# Substitutions in an antibody Fv against a bacterial DUF2004 domain-containing protein

The target is a bacterial DUF2004 domain-containing protein: MAKYGVILKLSYKGKAIEEADVPIIVDALDLEEVLRTLEEDREIQIELEDFASQNYGELEFDAWKPIKIFQFILTEDGDIDEDNEPNVVWEV

The starting Fv, with heavy (H:) and light (L:) chains each numbered sequentially, is: VH: EVQLVESGGGVVQPGRSLRLSCAASGFTLENYAMHWVRQAPGKGPEWVAVIDAFNNITHSADSVKGRFTISRDNSFNTLYLQMNSLGPEDTAVYYCARQKPGWIGYGGYRALYFWGQGTLVTVSS VL: QSVLTQPPSVSGAPGQRVTISCTGSSSNIDAGNSFHWYQQLPGRAPKLLIFDNNKRRSGVPDRFSGSKSGTSASLAITGLQTEDEAYYYCQSVLADGKTLVFGGGTKVTVL

A model of the two together, with the target as the first chain:
Amino acid sequence: MAKYGVILKLSYKGKAIEEADVPIIVDALDLEEVLRTLEEDREIQIELEDFASQNYGELEFDAWKPIKIFQFILTEDGDIDEDNEPNVVWEV
Amino acid sequence: EVQLVESGGGVVQPGRSLRLSCAASGFTLENYAMHWVRQAPGKGPEWVAVIDAFNNITHSADSVKGRFTISRDNSFNTLYLQMNSLGPEDTAVYYCARQKPGWIGYGGYRALYFWGQGTLVTVSS
Amino acid sequence: QSVLTQPPSVSGAPGQRVTISCTGSSSNIDAGNSFHWYQQLPGRAPKLLIFDNNKRRSGVPDRFSGSKSGTSASLAITGLQTEDEAYYYCQSVLADGKTLVFGGGTKVTVL
């Protein structure tokens, strides 16, 4: 199981919302599972709404999509290795 | 190797302005929330401001709101603090710090993992 | 009127255990907020030791441990060593989720 960092672009009525991207961790076996999770996980909307409310105020959005995905390097304890920059493994 | 190097400190008169820089190396600045934290002589740290990862949304302490502006230039991998209307109460060592990733599902929210060595700002008449 | 209150100093002999309290104001600190701890050696920047109440930064010895109870936190150092002599700061986020606050610091002296 690896940890992936995903940058999600939010949109409203088909228009991307500038400067309101959302970073989320997805635990997955591989990139294909990351992408599937982002499409199928109903809990993601709740997490995005909470993050946006805390960081962007009253922001209305109705869709999101990945624009950049990192694969993190982990420490022995399974935490993200802060001393090493993660690899970009996918980008639009 | 992650490094943060602050510069731009010095002695200034009250009412003047300074701009601090924090040169980042070993990582892509845009991917991390970045902070300024100051520490007056003999006192504990005081948080000043943050600019969040991937966007340019900022928050600042009430004590500096309207006077200080945090910003960054991702093409030069450099963080800035514009400090206006300086007073004696702003005298401190100013540190830049890299936050642990502020990602949904990752802990360490607003924990400051890497710190520079600081630059001294003295506001004196 | 500190949001996070720490004792100004604690001391112990080598090998002993010391604890540092960090008492949060319940009006400013949400009970669900996490606490982080920093060590600052003389003339140096603070260094993260403990995050999320009880998680050690990679490379921090397990003789450092943290805990939380409501709006308060505690850092424990067991097997105290001379190199542990430093200032220690707790840190949290105010109820607004945006403002970071630090305690005033605790000087640990090794006798």
């Amino acid at each position: 199981m690896a940890k992936y960092g995903v940058i999600l672009k939010l949109s409203y009525k088909g228009k991307a919302i500038e400067e309101a991207d959302v970073p989320i961790i997805v635990d997955a076996l591989d990139l294909e599972e990351v992408l599937r999770t982002l499409e199928e996980d109903r809990e993601i909307q709740i997490e995005l709404e909470d993050f946006a409310s805390q960081n962007y105020g009253e922001l209305e959005f109705d869709a999101w999509k990945p624009i950049k995905i990192f694969q993190f390097i982990l420490t022995e304890d399974g935490d993200i290795d802060e001393d090493n920059e993660p690899n970009v493994v996918w980008e639009v | 190797e992650v490094q943060l190097v602050e510069s731009g400190g010095g002695v200034v008169q009250p009412g003047r302005s300074l701009r601090l820089s924090c040169a980042a190396s070993g990582f892509t600045l845009e991917n991390y929330a970045m902070h300024w934290v100051r520490q007056a002589p003999g006192k504990g740290p005081e948080w000043v401001a943050v600019i969040d990862a991937f966007n340019n949304i900022t928050h600042s302490a009430d004590s500096v709101k309207g006077r200080f502006t945090i910003s960054r230039d991702n093409s030069f991998n450099t963080l800035y603090l514009q400090m206006n209307s300086l007073g004696p109460e702003d005298t401190a060592v100013y540190y830049c710090a890299r936050q642990k990733p502020g990602w949904i599902g990752y802990g360490g929210y607003r924990a400051l993992y890497f710190w520079g060595q600081g630059t001294l700002v003295t506001v004196s008449s | 009127q500190s949001v996070l209150t720490q004792p100004p100093s604690v001391s112990g002999a080598p090998g002993q255990r010391v604890t540092i309290s960090c008492t949060g104001s319940s009006s400013n600190i949400d009970a669900g907020n996490s606490f982080h701890w920093y060590q600052q050696l003389p003339g140096r920047a603070p260094k993260l030791l403990i995050f999320d109440n009880n998680k050690r930064r990679s490379g921090v010895p397990d003789r450092f441990s943290g805990s939380k109870s409501g709006t308060s936190a505690s850092l424990a150092i067991t097997g105290l060593q001379t190199e542990d002599e430093a200032y220690y700061y707790c840190q949290s986020v105010l109820a607004d989720g945006k403002t970071l606050v630090f305690g005033g610091g605790t000087k640990v002296t090794v006798l």

All structures and outcomes here are computational predictions, not laboratory measurements.

## L:F51E

The first candidate puts glutamate in place of L:F51, a framework residue with no consistent contact with the target. Predicted binding is unchanged, and the starting design stays. The glutamate cannot be placed with confidence, so there is little structural evidence to interpret.

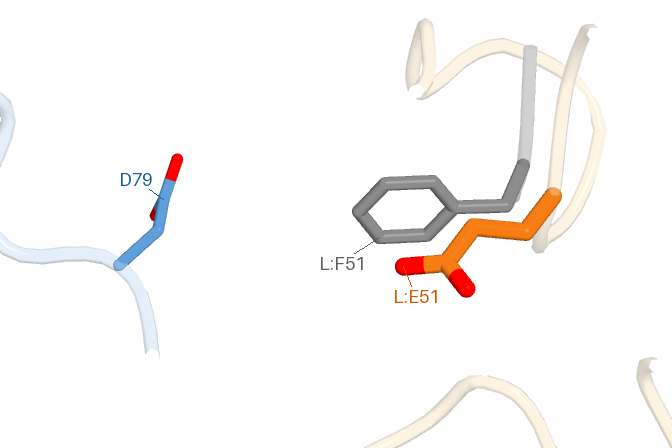
L:F51E is shown with target D79, the old side chain in gray, the new one in orange and the target residue in blue. Here and below, any dashes link polar atoms that lie close in one sampled model; only those that persist from model to model count as bonds in the text.

## H:Y109G

H:Y109, in CDR-H3, only grazes target N55, and glycine removes its side chain altogether. Predicted binding is greatly improved, making this the best design so far.

The glycine has no lasting contact of its own. Elsewhere, H:I57 reaches target N55, H:P101 meets target I80 and L:F51 meets target D79, while H:I104 loses target V22. The bulky ring may have been keeping the rest of the Fv from settling against the target.

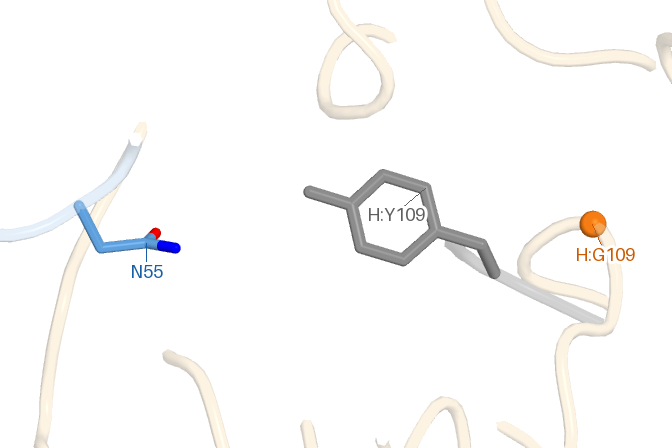
H:Y109G is shown beside target N55.

## H:N31I

In CDR-H1, H:N31 rests against target F70 and is replaced by isoleucine. The candidate is predicted to bind better, and the substitution is carried forward.

H:I31 keeps target F70 and adds E85 and P86, although L:F51 loses its contact with target D79. A hydrocarbon side chain probably suits the phenylalanine and proline rings better than an amide, which must shed water to lie against them.

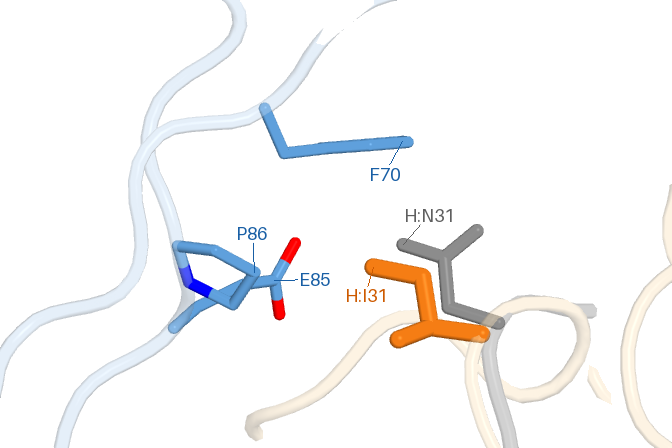
H:N31I is shown with target F70, E85 and P86.

## H:K100R

H:K100 in CDR-H3 lies against target E82 and forms a salt bridge with it. With arginine here, predicted binding is essentially the same, so lysine stays. Arginine reproduces both interactions, suggesting that either positive group serves this carboxylate.

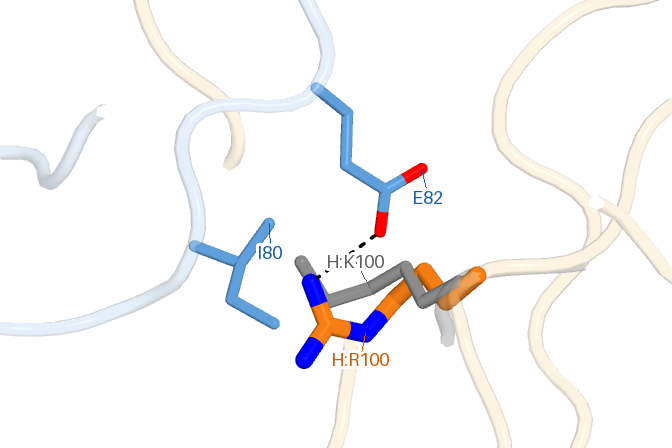
H:K100R is shown with target I80 and E82.

## H:I57E

This substitution puts a negative charge at H:I57, a CDR-H2 residue touching F51, N55 and Y56 on a helical part of the target. The candidate is expected to be a weaker binder and is set aside.

Glutamate retains only target Y56. H:N55 gains contact and a hydrogen bond with that tyrosine, while H:I31 loses target E85. The likely cost is the loss of nonpolar packing against a largely aromatic patch.

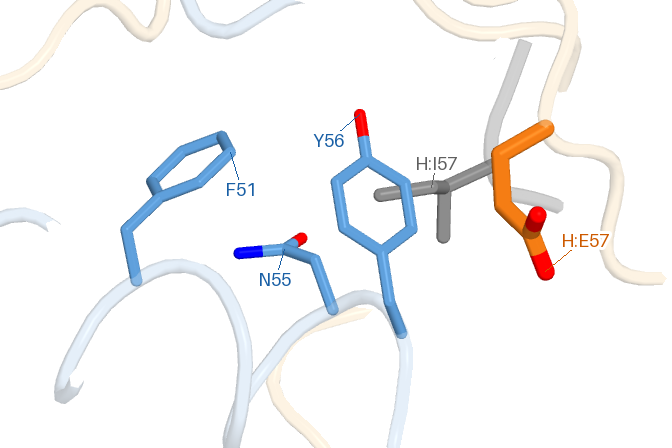
H:I57E is shown with target F51, N55 and Y56.

## H:T28Y

H:T28 in CDR-H1 hydrogen-bonds to target E85 through both its backbone and its side chain. Changing it to tyrosine reduces predicted binding, and threonine is retained.

The backbone bond survives, but the side-chain bond gives way to simple packing, and H:I31 also loses target E85. Tyrosine has a hydroxyl too, but presumably carries it too far out to take over threonine's role.

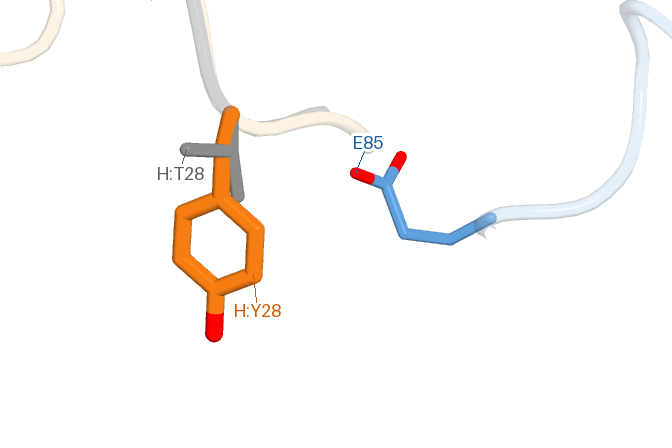
H:T28Y is shown beside target E85.

## H:F27K

The neighbouring H:F27, which makes only glancing contact with target E85, becomes lysine. This candidate is predicted to bind more weakly and is dropped.

H:K27 forms a backbone hydrogen bond to target E85, but no salt bridge. Meanwhile H:T28 trades both its hydrogen bonds to that glutamate for packing, H:I31 loses touch with it, and H:F114 gains contact with target D83. The phenylalanine may support the shape of CDR-H1, which would explain why replacing it disturbs its neighbours.

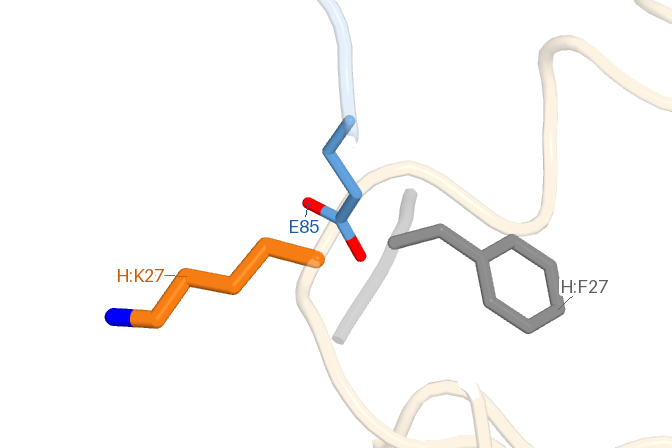
H:F27K is shown with target E85, the old binder superimposed on the new pose.

## H:P101V

Valine replaces H:P101, a CDR-H3 residue sitting against target I80. The candidate is predicted to bind more tightly and becomes the best design so far.

H:V101 keeps target I80, adds F72 and makes a backbone hydrogen bond to E82. Unlike proline, valine has a backbone NH to donate, and its small branched side chain suits these hydrophobic neighbours. Both features plausibly help, though this substitution cannot separate them.

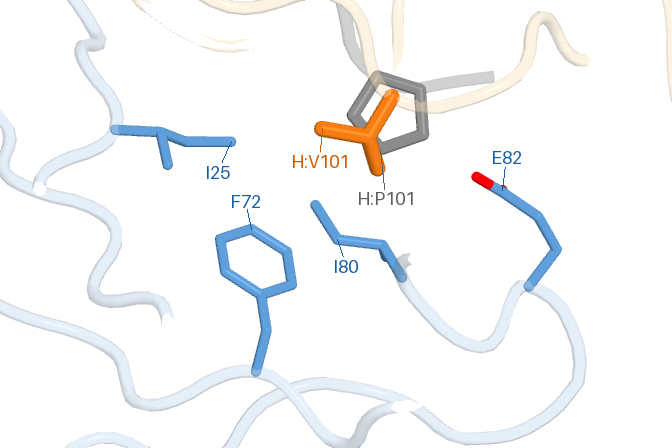
H:P101V is shown with target I25, F72, I80 and E82.

## H:I31M

H:I31, in contact with target F70, E85 and P86, is exchanged for the more flexible methionine. Predicted binding is unchanged, and isoleucine stays. Methionine holds target F70 and P86 without E85, which suggests that covering the two rings is what counts here.

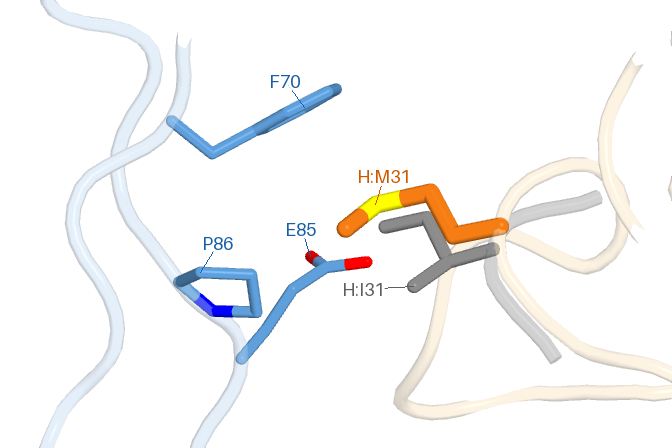
H:I31M is shown with target F70, E85 and P86.

## H:K100R alongside H:V101

Arginine is tried again at H:K100, now next to valine, where the lysine still contacts target E82 and pairs with its charge. The candidate is predicted to bind about equally well and is not kept. The packing and salt bridge both persist, so the new neighbour apparently creates no preference between the two bases.

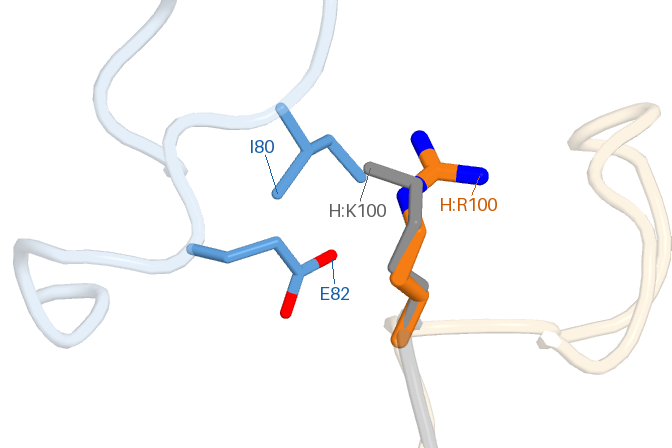
H:K100R is shown with target I80 and E82.

## H:I57L

H:I57, still against target F51, N55 and Y56, is changed to its isomer leucine. There is no appreciable change in predicted binding, and isoleucine remains. Leucine preserves all these contacts. Taken with the glutamate result, this points to a need for nonpolar bulk, with some freedom in how it branches.

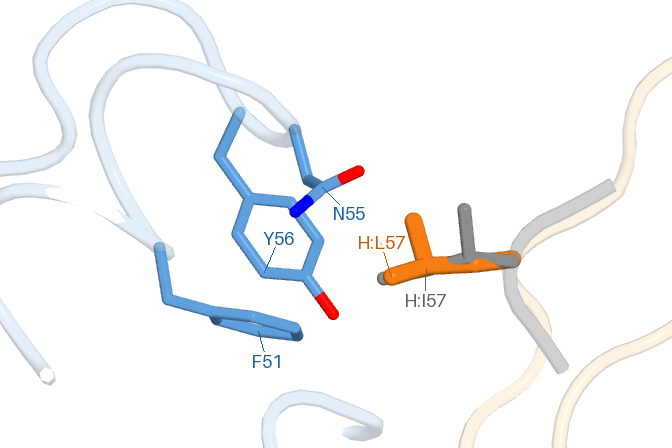
H:I57L is shown with target F51, N55 and Y56.

## H:I104Q

H:I104 in CDR-H3 makes backbone-to-backbone hydrogen bonds with target strand residues P23 and I25, and also touches I24, E47 and F51. Substituting glutamine leaves predicted binding about the same, so the change is not adopted.

The backbone bonds and the contacts with target I24 and F51 remain, and only E47 is lost. The position probably contributes largely through its main chain, which would explain its tolerance of a polar side chain.

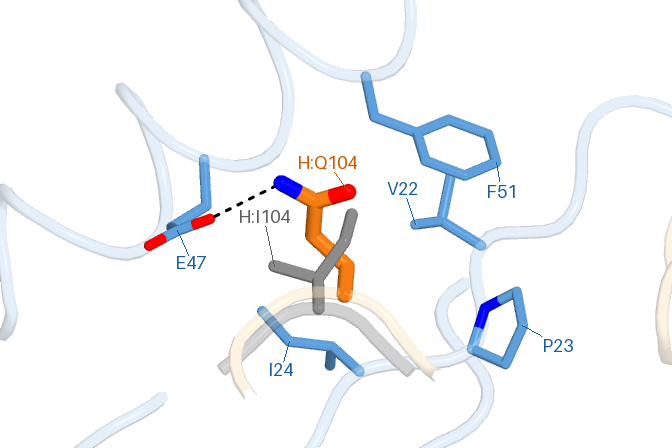
H:I104Q is shown with target V22, P23, I24, E47 and F51.

## H:F114Y

Tyrosine adds a hydroxyl to H:F114, a CDR-H3 residue that brushes target E82 and D83. The candidate is expected to be neither a stronger nor a weaker binder, and phenylalanine stays. H:Y114 does hydrogen-bond to target D83, but that bond may merely replace ones both groups would make with water.

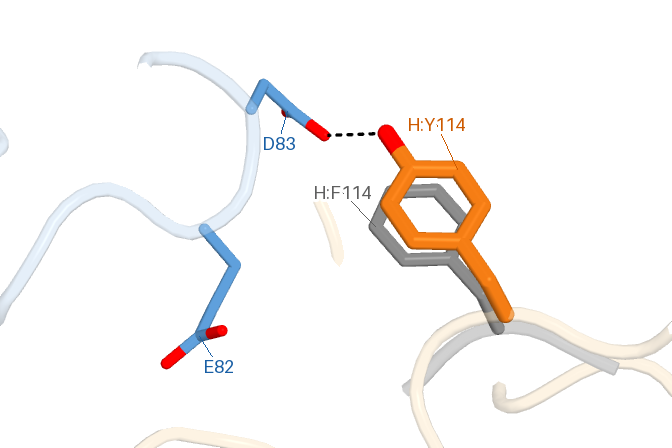
H:F114Y is shown with target E82 and D83.

## H:G109Q

Glutamine restores a side chain at H:G109, which has no stable target contact. Predicted binding holds level, and glycine is retained. The glutamine finds no steady partner either. The earlier gain here therefore seems to come from removing tyrosine, rather than from any special flexibility of glycine.

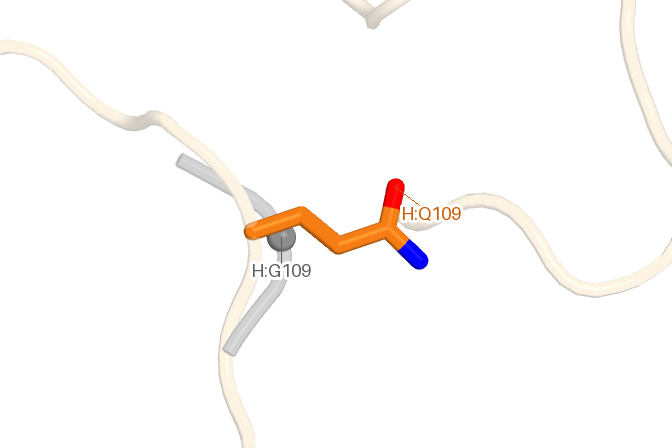
H:G109Q is shown with no target residue close enough to draw.

## H:V101W

H:V101 touches target F72 and I80 and bonds through its backbone to E82. With tryptophan in its place, the candidate is predicted to bind worse, so valine stays.

The pose shifts. H:W101 gives up target I80 and the E82 bond, and lies across target G5, I7, P23, I24, I25, F70 and F72, the surface H:W103 had occupied. H:W103 loses target G5, I7 and I24, instead touching V22 and hydrogen-bonding to E47 and the P23 backbone. The two tryptophans appear to compete for one site, and the new contacts seem not to repay the disruption.

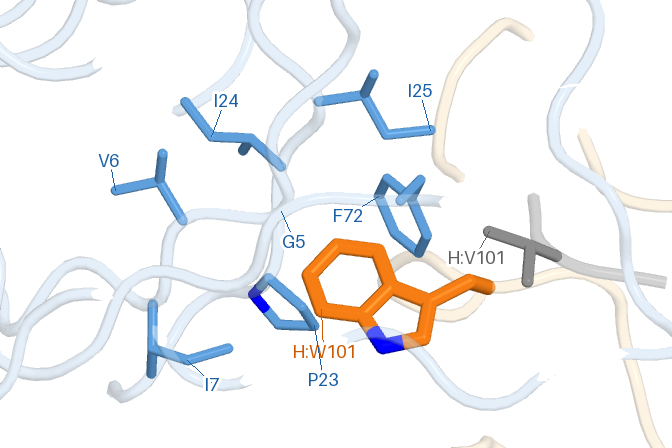
H:V101W is shown with target G5, V6, I7, P23, I24, I25 and F72.

## H:T58I

H:T58 in CDR-H2 makes no persistent contact with the target and is changed to isoleucine. Predicted binding is unaffected, and the substitution is left behind. Isoleucine also stays clear of the target, so its added hydrophobic surface presumably has nothing to engage.

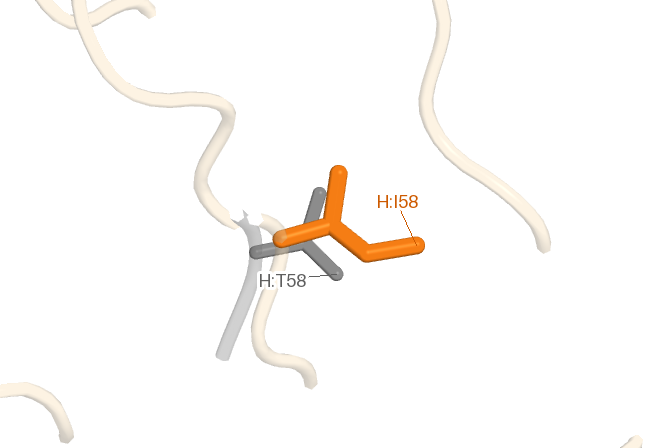
H:T58I is shown without target residues, as none is near enough.

## H:G105S

Serine replaces H:G105, a CDR-H3 residue lightly touching target I25. The candidate is predicted to bind much as before, and glycine remains. H:S105 gains a hydrogen bond to target E47, and the contacts alone do not explain why this brings no benefit.

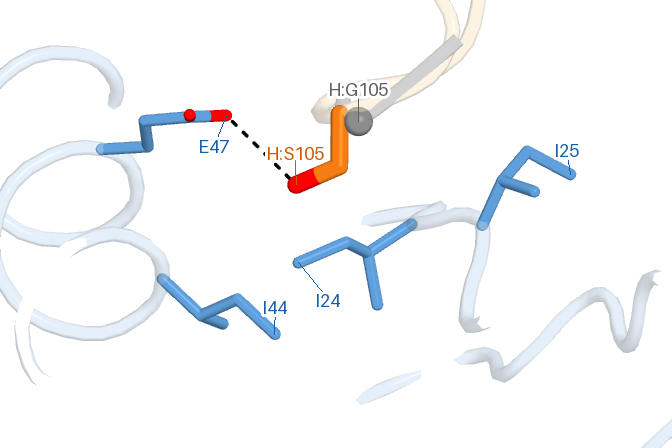
H:G105S is shown with target I24, I25, I44 and E47.

## The final design: H:N31I+H:P101V+H:Y109G

The best design overall carries these three substitutions and is predicted to bind far better than the starting Fv.

Its sequence is: VH: EVQLVESGGGVVQPGRSLRLSCAASGFTLEIYAMHWVRQAPGKGPEWVAVIDAFNNITHSADSVKGRFTISRDNSFNTLYLQMNSLGPEDTAVYYCARQKVGWIGYGGGRALYFWGQGTLVTVSS VL: QSVLTQPPSVSGAPGQRVTISCTGSSSNIDAGNSFHWYQQLPGRAPKLLIFDNNKRRSGVPDRFSGSKSGTSASLAITGLQTEDEAYYYCQSVLADGKTLVFGGGTKVTVL

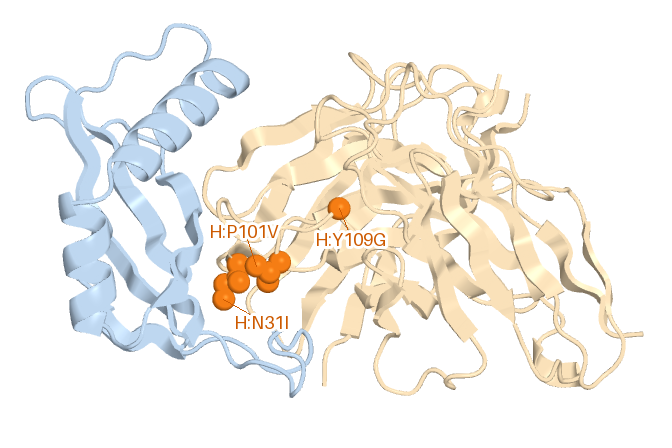
The whole final complex is shown with the target in pale blue, the binder in pale orange and the side chains that differ from the start as orange spheres.

## What this target wants from a binder

The predictions favor a hydrophobic centre built on CDR-H3. H:W103 covers the target's strand surface around I7, I25, F70 and F72, flanked by H:F54 and H:Y106, although none of these aromatics is tested by substitution. H:I104 pairs with the target backbone and tolerates glutamine. At H:101, compact valine with its free backbone NH fares better than proline or tryptophan. Nonpolar side chains are also favored at H:31 (isoleucine or methionine, over target F70 and P86) and H:57 (isoleucine or leucine, against target F51, N55 and Y56).

Beside this centre, the target's acidic loop takes polar partners in the modelled complex. H:R98 and H:K100 form salt bridges with target E82, with arginine serving equally at H:100. L:K55 pairs with target D79, and the short hydroxyl side chain of H:T28 bonds to target E85.

The predictions argue against tyrosine at H:109 or H:28, glutamate at H:57, lysine in place of H:F27 and a competing tryptophan at H:101. Extra hydrogen bonds from H:105 or H:114 leave predicted binding unchanged, whereas the largest predicted gain comes from removing a bulky side chain that scarcely contacts the target.